# Nanobody side chains at a KIND domain surface

The binder covers a largely nonpolar helical patch and a neighbouring proline-rich loop on the KIND domain of mouse FERM and PDZ domain-containing protein 2. It is a nanobody, and it reaches this surface with its three binding loops, CDR1 to CDR3.

Target sequence: VTLASALQVRGEALSEEEIWSLLSLAAERLLEDLRNDSSDYVVCPWSLLLSAAGGLSFQDHVSHIEAAPFKAPELLQGSNEEGQPDASQMHVYSLGMTLYWSAGFRVPPNQPLQLQEPVHSLLLAMCEDQPRRRQPLQAVLEACRIHQEEVAVYPAPASLHISRLVGLVLGTISEVERRVVEE

Starting nanobody: QVQLVESGGGLVQPGGSLRLSCAASGRGIFLSAINWVRQPPGKGLEWVSGIRMLDGGAVYADSVEGRFTIIRDNDKKMVYLQMTSLKTEDTAVYYCAKDKEFFYSGTLDFDSEGQGTQVTVSS

The predicted pose of the binder on its target:
């Protein structure tokens, strides 16, 4: 399922634990895709795929209208000021915007987001307009590692939080379909 | 830094319609709430409507709810105010303004605002 579909079915924003899990899995996947020269996509709520097994991947067939707010500003404005845009830094921006969007999902527009430190500052640092001011992916992963060590003696893996989200979403879809058939 | 330019104001009869445009430029606009505020002749600023650029969540003042619609176009970095059923009391200079926060903060303390566009509703 896409992240957007998962939130739509659940009807509420990502929790802070879910944001940390997605940061960890997405940053690791982005590093792998960058190493393999296979990161030709825009990270957004419709390109981010979650599996029932707790896996995360990205797809490249997304509406350009929905992706526009998630594209790094240097991509949209041309890149001659700093040479070629760095793919890693463009993905950091897109991931930060994606999780910020997810933290705001169905939050009324006249209310602040319920994000605590340090995740709020981390997401804002990922969304810096200038690429050289953004948190690199390795720093994002380090922040995730530090957080995991602070929250539990036996911390749950990030994939478990994703599996729970997807499992809830798939269960909701099946229940709706069952009720429609029986009525 | 975000720069804002309003347009589309004019003279219209009561009951008429008008669409205001706000062209935004600069970086960081998608982490912003963009607002329409107005200043009636001889009066202070009055908030009209706001929109959260990232997801399009919109909010309206009671006095315009049901008559005005705020719309965003992320590709063009545009915000519109579609006004219908206009009344003489809607006469004002309309400003497009960027909130300090990701959301509409409930104050008239904005980071940026445009030069304004005049709307006059009279017979």
């Amino acid at each position: 399922v896409t992240l957007a579909s998962a939130l739509q079915v659940r009807g509420e924003a990502l929790s802070e634990e879910e944001i940390w899990s997605l940061l960890s899995l997405a940053a690791e996947r982005l590093l792998e895709d960058l190493r393999n020269d296979s990161s030709d996509y825009v990270v957004c709520p419709w390109s981010l795929l979650l599996s029932a097994a707790g896996g995360l991947s990205f797809q490249d067939h997304v509406s350009h209208i929905e992706a526009a707010p998630f594209k790094a500003p240097e991509l949209l404005q041309g890149s001659n000021e700093e040479g070629q845009p760095d793919a890693s830094q463009m993905h950091v921006y897109s991931l930060g915007m994606t999780l910020y969007w997810s933290a705001g999902f169905r939050v009324p527009p006249n209310q602040p987001l319920q994000l605590q430190e340090p995740v709020h500052s981390l997401l804002l640092a990922m969304c810096e307009d200038q690429p050289r001011r953004r948190q690199p992916l390795q720093a994002v992963l380090e922040a995730c590692r530090i957080h995991q060590e602070e929250v539990a003696v036996y911390p749950a893996p990030a994939s478990l939080h994703i599996s729970r989200l997807v499992g809830l979403v798939l269960g909701t879809i099946s229940e709706v379909e069952r009720r429609v058939v029986e009525e | 830094q975000v720069q804002l330019v309003e347009s589309g104001g004019g003279l219209v009869q009561p009951g008429g319609s008008l669409r205001l445009s706000c062209a935004a430029s600069g970086r960081g606009i998608f982490l912003s709430a963009i607002n329409w505020v107005r200043q009636p002749p001889g009066k202070g600023l009055e908030w009209v409507s706001g929109i959260r650029m990232l997801d399009g969540g919109a909010v309206y003042a009671d006095s315009v709810e049901g008559r005005f619609t705020i719309i965003r176009d992320n590709d063009k970095k545009m915000v519109y105010l579609q006004m219908t059923s206009l009344k003489t009391e809607d006469t004002a200079v309309y400003y497009c303004a960027k909130d300090k926060e990701f959301f509409y903060s409930g104050t008239l303390d904005f980071d940026s605002e445009g030069q304004g566009t005049q709307v006059t509703v009279s017979s």

The patch includes target P69, F70, M97, Y100 and W101, while the loop presents target V107 to P112. Numbering is sequential along each chain, not by an antibody scheme, and residues belong to the binder unless marked as the target's.

However plausible, all structures and binding effects here are predicted, not measured. Each step tests a mutation against the incumbent, the best design so far, and only improvements carry forward.

## Step 1: G28→N

G28→N in CDR1 is predicted to boost binding and enters the incumbent. Both residues make a backbone hydrogen bond to target D129, so local contacts do not explain the gain. Elsewhere, L54 now meets target P69.

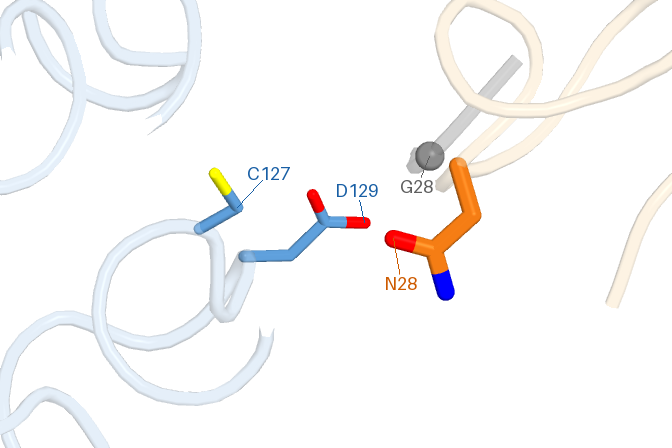
G28→N near target C127 and D129, with the old side chain gray, the new one orange and target residues blue. The close-ups each come from a single predicted structure, whose polar contacts are dashed; the text goes by what most predictions agree on, which may be fewer bonds.

## Step 2: F30→Y

F30→Y in CDR1 ranks lower. Either ring rests on target P69, but N28 loses its backbone bond to target D129 and L31 leaves target C127. Accommodating the added hydroxyl may displace these neighbours.

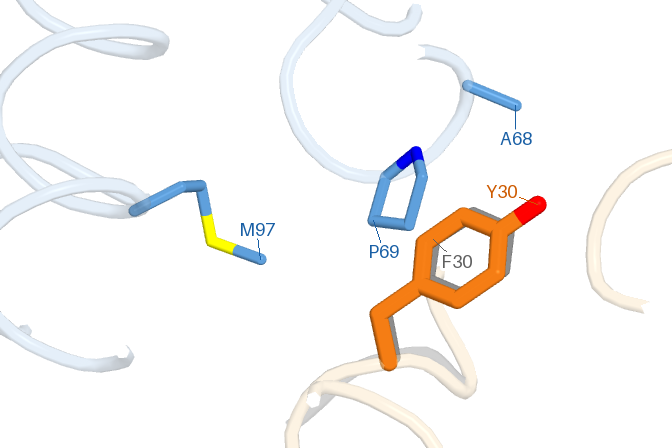
F30→Y with target A68, P69 and M97.

## Step 3: F103→Y

F103→Y in CDR3 leaves the ranking about the same and is not kept. Tyrosine adds target N110 to phenylalanine's contacts with target Q111 and P112. Losing the bond between N28 and target D129 may offset that addition.

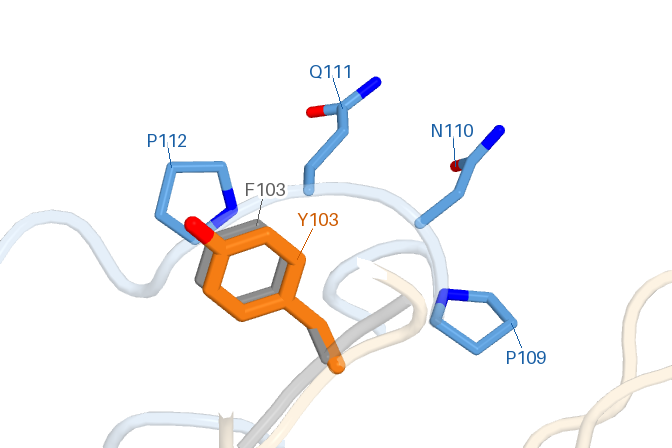
F103→Y beside target P109 to P112.

## Step 4: Y104→S

Y104→S in CDR3 underperforms badly in silico. Tyrosine's backbone hydrogen-bonds to that of target P109, whereas serine only grazes the loop. R52 also loses its bond to target G104. A small polar side chain may hold CDR3 in place poorly.

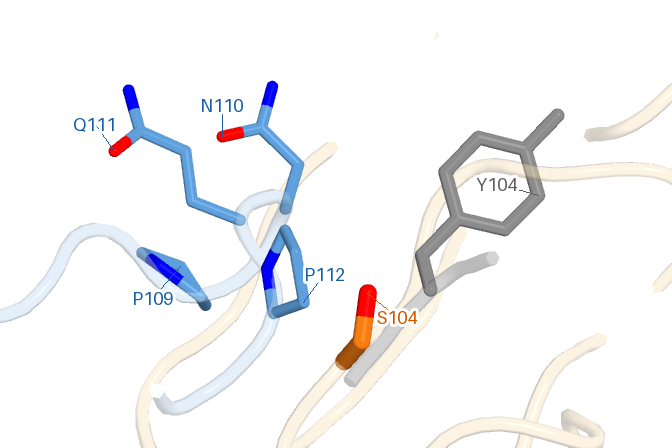
Y104→S with target P109 to P112.

## Step 5: L31→Y

L31→Y in CDR1 is predicted to diminish binding greatly. Leucine nestles among target M97, Y100 and C127, a nonpolar site that may be too tight for tyrosine. The variant cannot be placed reliably on the target, so this explanation is tentative.

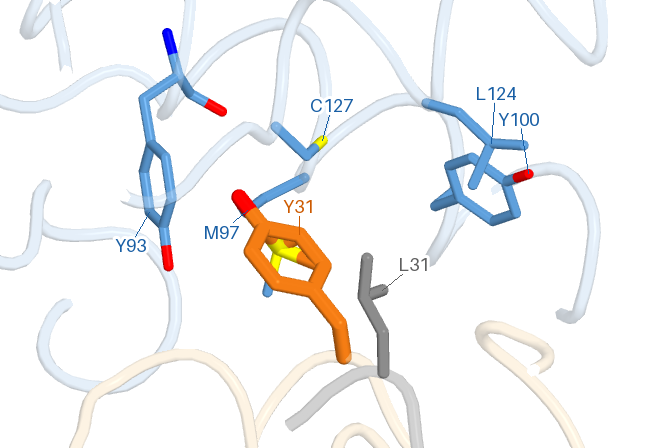
L31→Y with target Y93, M97, Y100, L124 and C127.

## Step 6: G57→D

G57→D in CDR2 ranks far lower. Glycine brushes target P109, while aspartate finds no stable partner. The binder shifts, separating F30 from target P69 and breaking hydrogen bonds to target D129 and G104. This position may need glycine's smallness or backbone freedom.

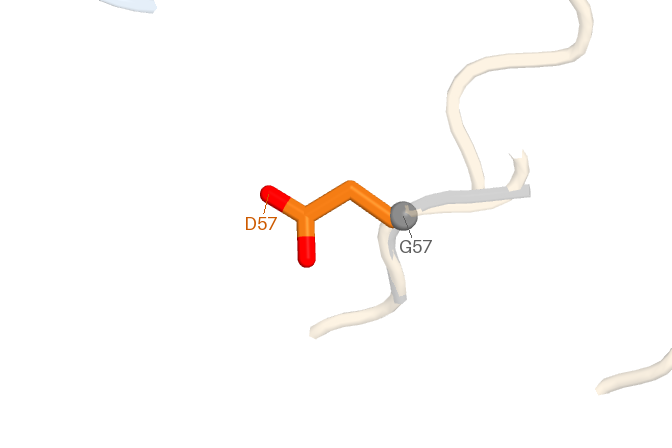
G57→D, with the old binder laid onto the new pose and no target residue close enough to draw.

## Step 7: Y104→V

Y104→V outperforms the incumbent in silico and is carried forward. The backbone bond to target P109 survives, and F102 moves from target Y100 and L113 to target L124. Valine's compact, branched side chain may support the loop in a way serine cannot.

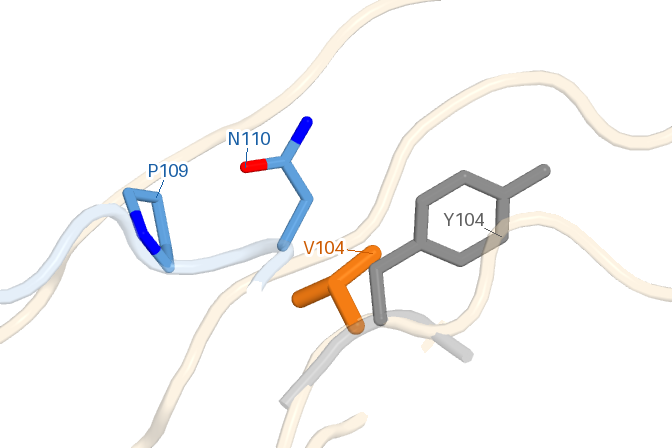
Y104→V beside target P109 and N110.

## Step 8: R27→K

R27→K in CDR1 ranks slightly higher, so lysine joins N28 and V104 in the incumbent. Arginine lies against target D129, which lysine hardly reaches. The positive charge is preserved, and the contacts offer no clear reason for the small gain.

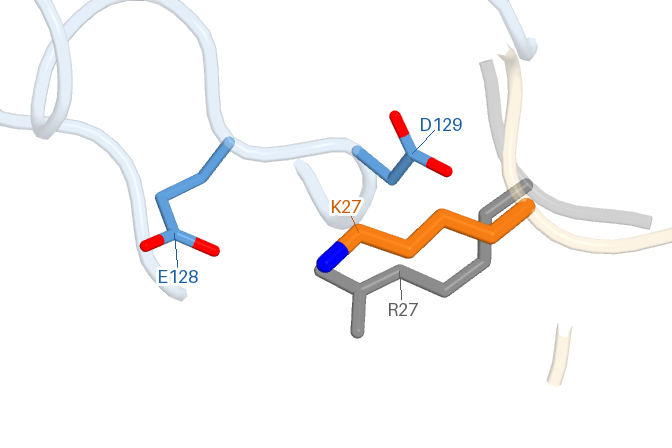
R27→K near target E128 and D129.

## Step 9: N28→G

The reversal N28→G ranks about level, and N28 stays. In this incumbent, asparagine's amide hydrogen-bonds to target Y93 and D129, while glycine keeps only the backbone bond to the latter. R52 regains its bond to target G104, perhaps compensating. Asparagine's earlier advantage seems to depend on the surrounding sequence.

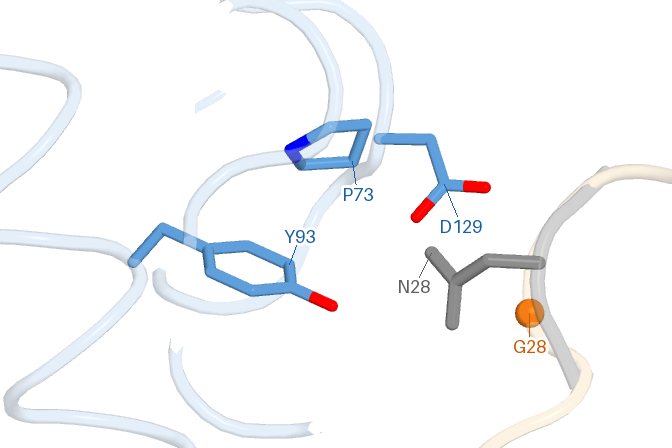
N28→G with target P73, Y93 and D129.

## Step 10: V104→P

V104→P has little effect on predicted binding, so valine remains. Proline gives up the backbone bond to target P109 and rests against that residue instead. The bond thus appears dispensable when a nonpolar, conformationally restricted residue fills the position.

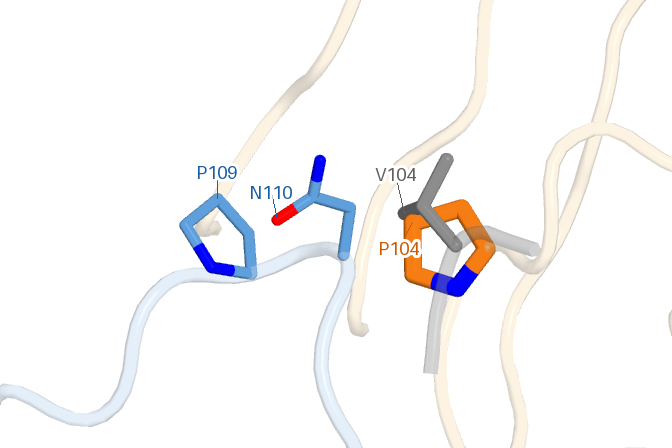
V104→P beside target P109 and N110.

## Step 11: R52→W

R52→W in CDR2 slightly underperforms in silico. Arginine hydrogen-bonds to the backbone of target V107 and P108 and lies along target P109. Tryptophan trades these interactions for packing against target Y100 and G104, which probably repays only part of the loss.

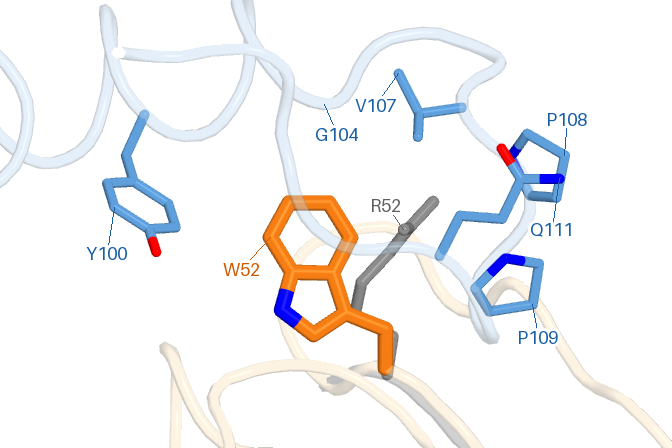
R52→W with target Y100, G104, V107 to P109 and Q111.

## Step 12: D55→I

With D55→I in CDR2, the ranking hardly moves and the incumbent stands. Aspartate skims target W101 and G104, whereas isoleucine settles against target Y100, G104 and L113. However, L54 loses target Y100 and R52 loses its bond to target P108, suggesting that new contacts merely replace old ones.

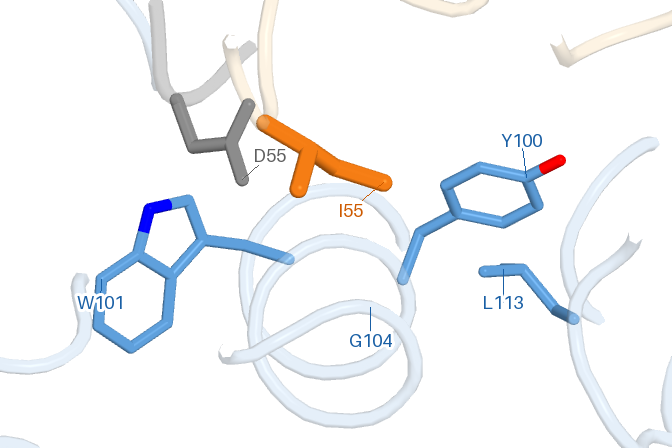
D55→I among target Y100, W101, G104 and L113.

## Step 13: V104→G

V104→G is predicted to diminish binding sharply. The backbone bond to target P109 disappears and the binder shifts, costing CDR1 its contacts with target Y93 and P69. As with serine, too little nonpolar bulk or backbone restraint is a plausible cause.

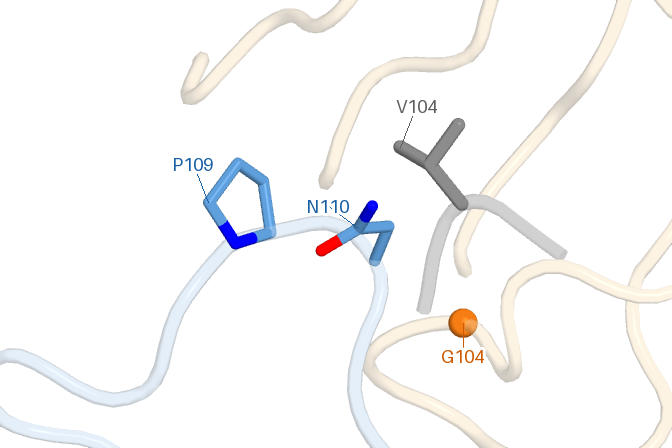
V104→G near target P109 and N110.

## Step 14: F102→V

F102→V in CDR3 performs about equally in silico and is not adopted. Phenylalanine contacts target L124, while valine contacts target Y100. This position seems able to use either nonpolar surface without needing a ring.

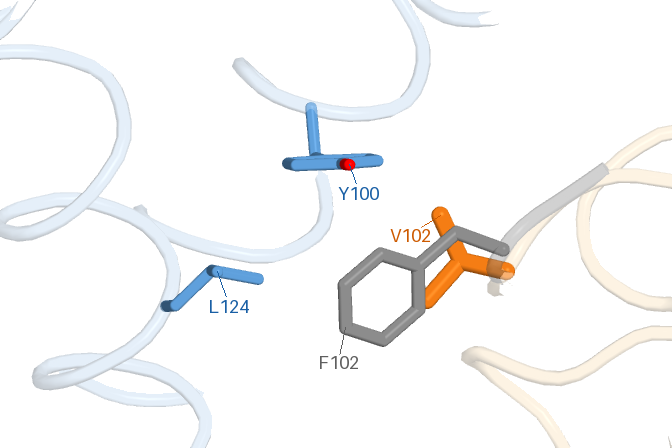
F102→V with target Y100 and L124.

## Step 15: R52→Y

R52→Y ranks lower. Arginine's bonds to the target loop's backbone vanish, and tyrosine makes only glancing contact with target Y100 and P109. L54 also leaves target F70. Tyrosine offers less replacement packing than tryptophan, which may explain its larger penalty.

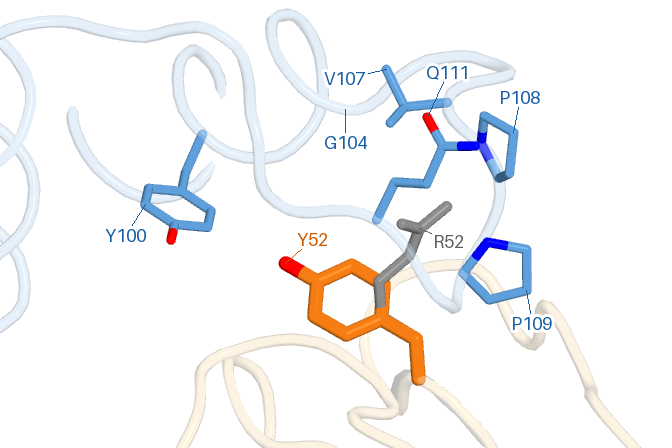
R52→Y with target Y100, G104, V107 to P109 and Q111.

## Step 16: V104→Y

Restoring tyrosine with V104→Y is predicted to diminish binding slightly. The backbone bond to target P109 holds, but V59 loses target N110 and F102 returns from target L124 to target Y100. The direction agrees with step 7, and valine's edge may come through these other residues.

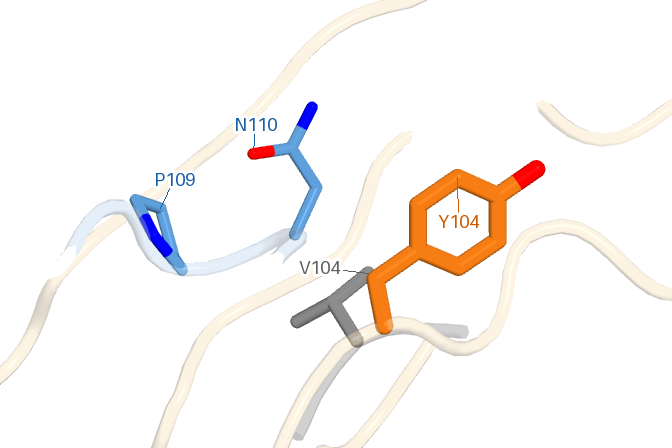
V104→Y beside target P109 and N110.

## Step 17: R52→S

R52→S underperforms in silico. Serine scarcely reaches target P109, and L54 and V59 lose target F70 and N110, respectively. Although serine can donate a hydrogen bond, it is probably too short to reach the backbone carbonyls that arginine uses.

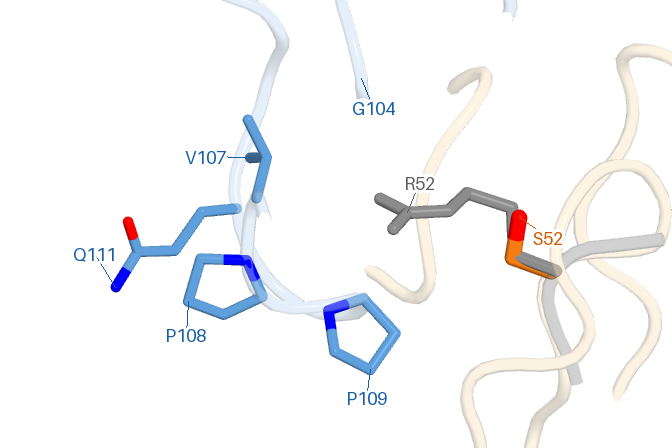
R52→S with target G104, V107 to P109 and Q111.

## Step 18: L54→W

L54→W in CDR2 ranks lower. Leucine fits against target F70, Y100 and W101, while tryptophan retains only target Y100 and W101. Framework residue N74 also parts from target P69. The broad, rigid ring may fit this aromatic patch less well.

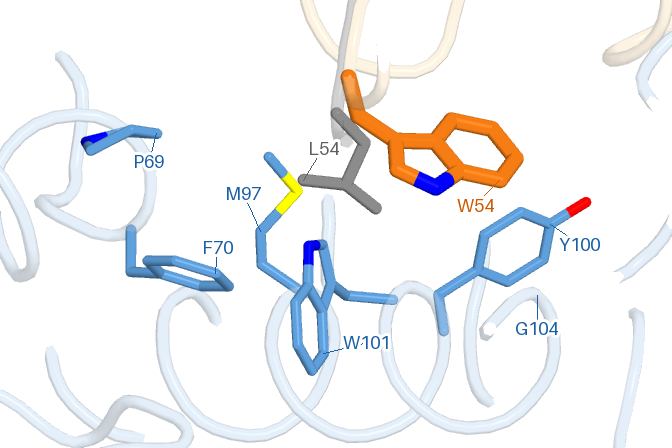
L54→W among target P69, F70, M97, Y100, W101 and G104.

## Step 19: F103→D

F103→D leaves predicted binding essentially unchanged, and phenylalanine stays. Aspartate loses target N110 but still touches target Q111 and P112, and it adds a hydrogen bond to the backbone of target L113. A polar interaction can apparently stand in for some aromatic packing here.

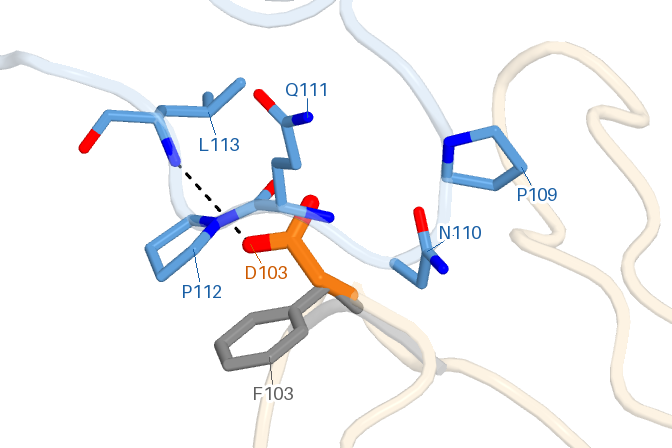
F103→D beside target P109 to L113.

## What this target wants from a binder

The best design combines R27→K, G28→N and Y104→V. It ranks far higher than the start, and its interface is predicted with confidence.

Final nanobody: QVQLVESGGGLVQPGGSLRLSCAASGKNIFLSAINWVRQPPGKGLEWVSGIRMLDGGAVYADSVEGRFTIIRDNDKKMVYLQMTSLKTEDTAVYYCAKDKEFFVSGTLDFDSEGQGTQVTVSS

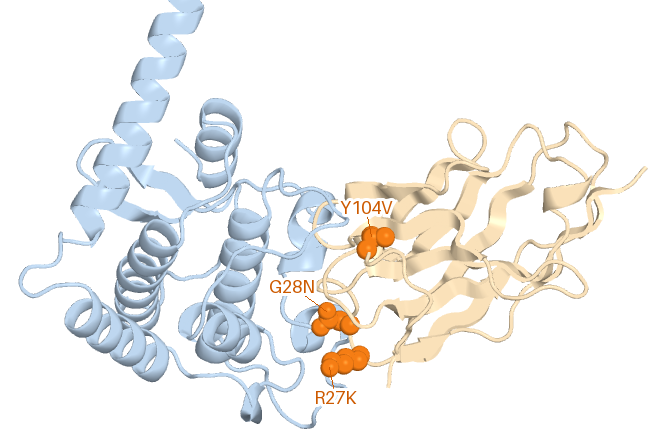
The final complex, with the target pale blue, the binder pale orange and side chains that differ from the start as orange spheres.

On the helical patch, the predictions favor nonpolar side chains of matched size: F30 on target P69, L31 among target M97, Y100 and C127, and L54 against target F70, Y100 and W101. The larger replacement tried at each position ranks lower, especially at 31.

Along the target loop, they favor a long hydrogen-bond donor, arginine, at binder position 52 and a compact nonpolar residue, valine or proline, at 104. Near target D129, lysine has a slight edge at 27, and asparagine at 28 helps in one background only. Positions 55, 102 and 103 tolerate the alternatives tried.

Above all, the predictions argue against tyrosine at 31, aspartate in place of G57, and serine or glycine at 104.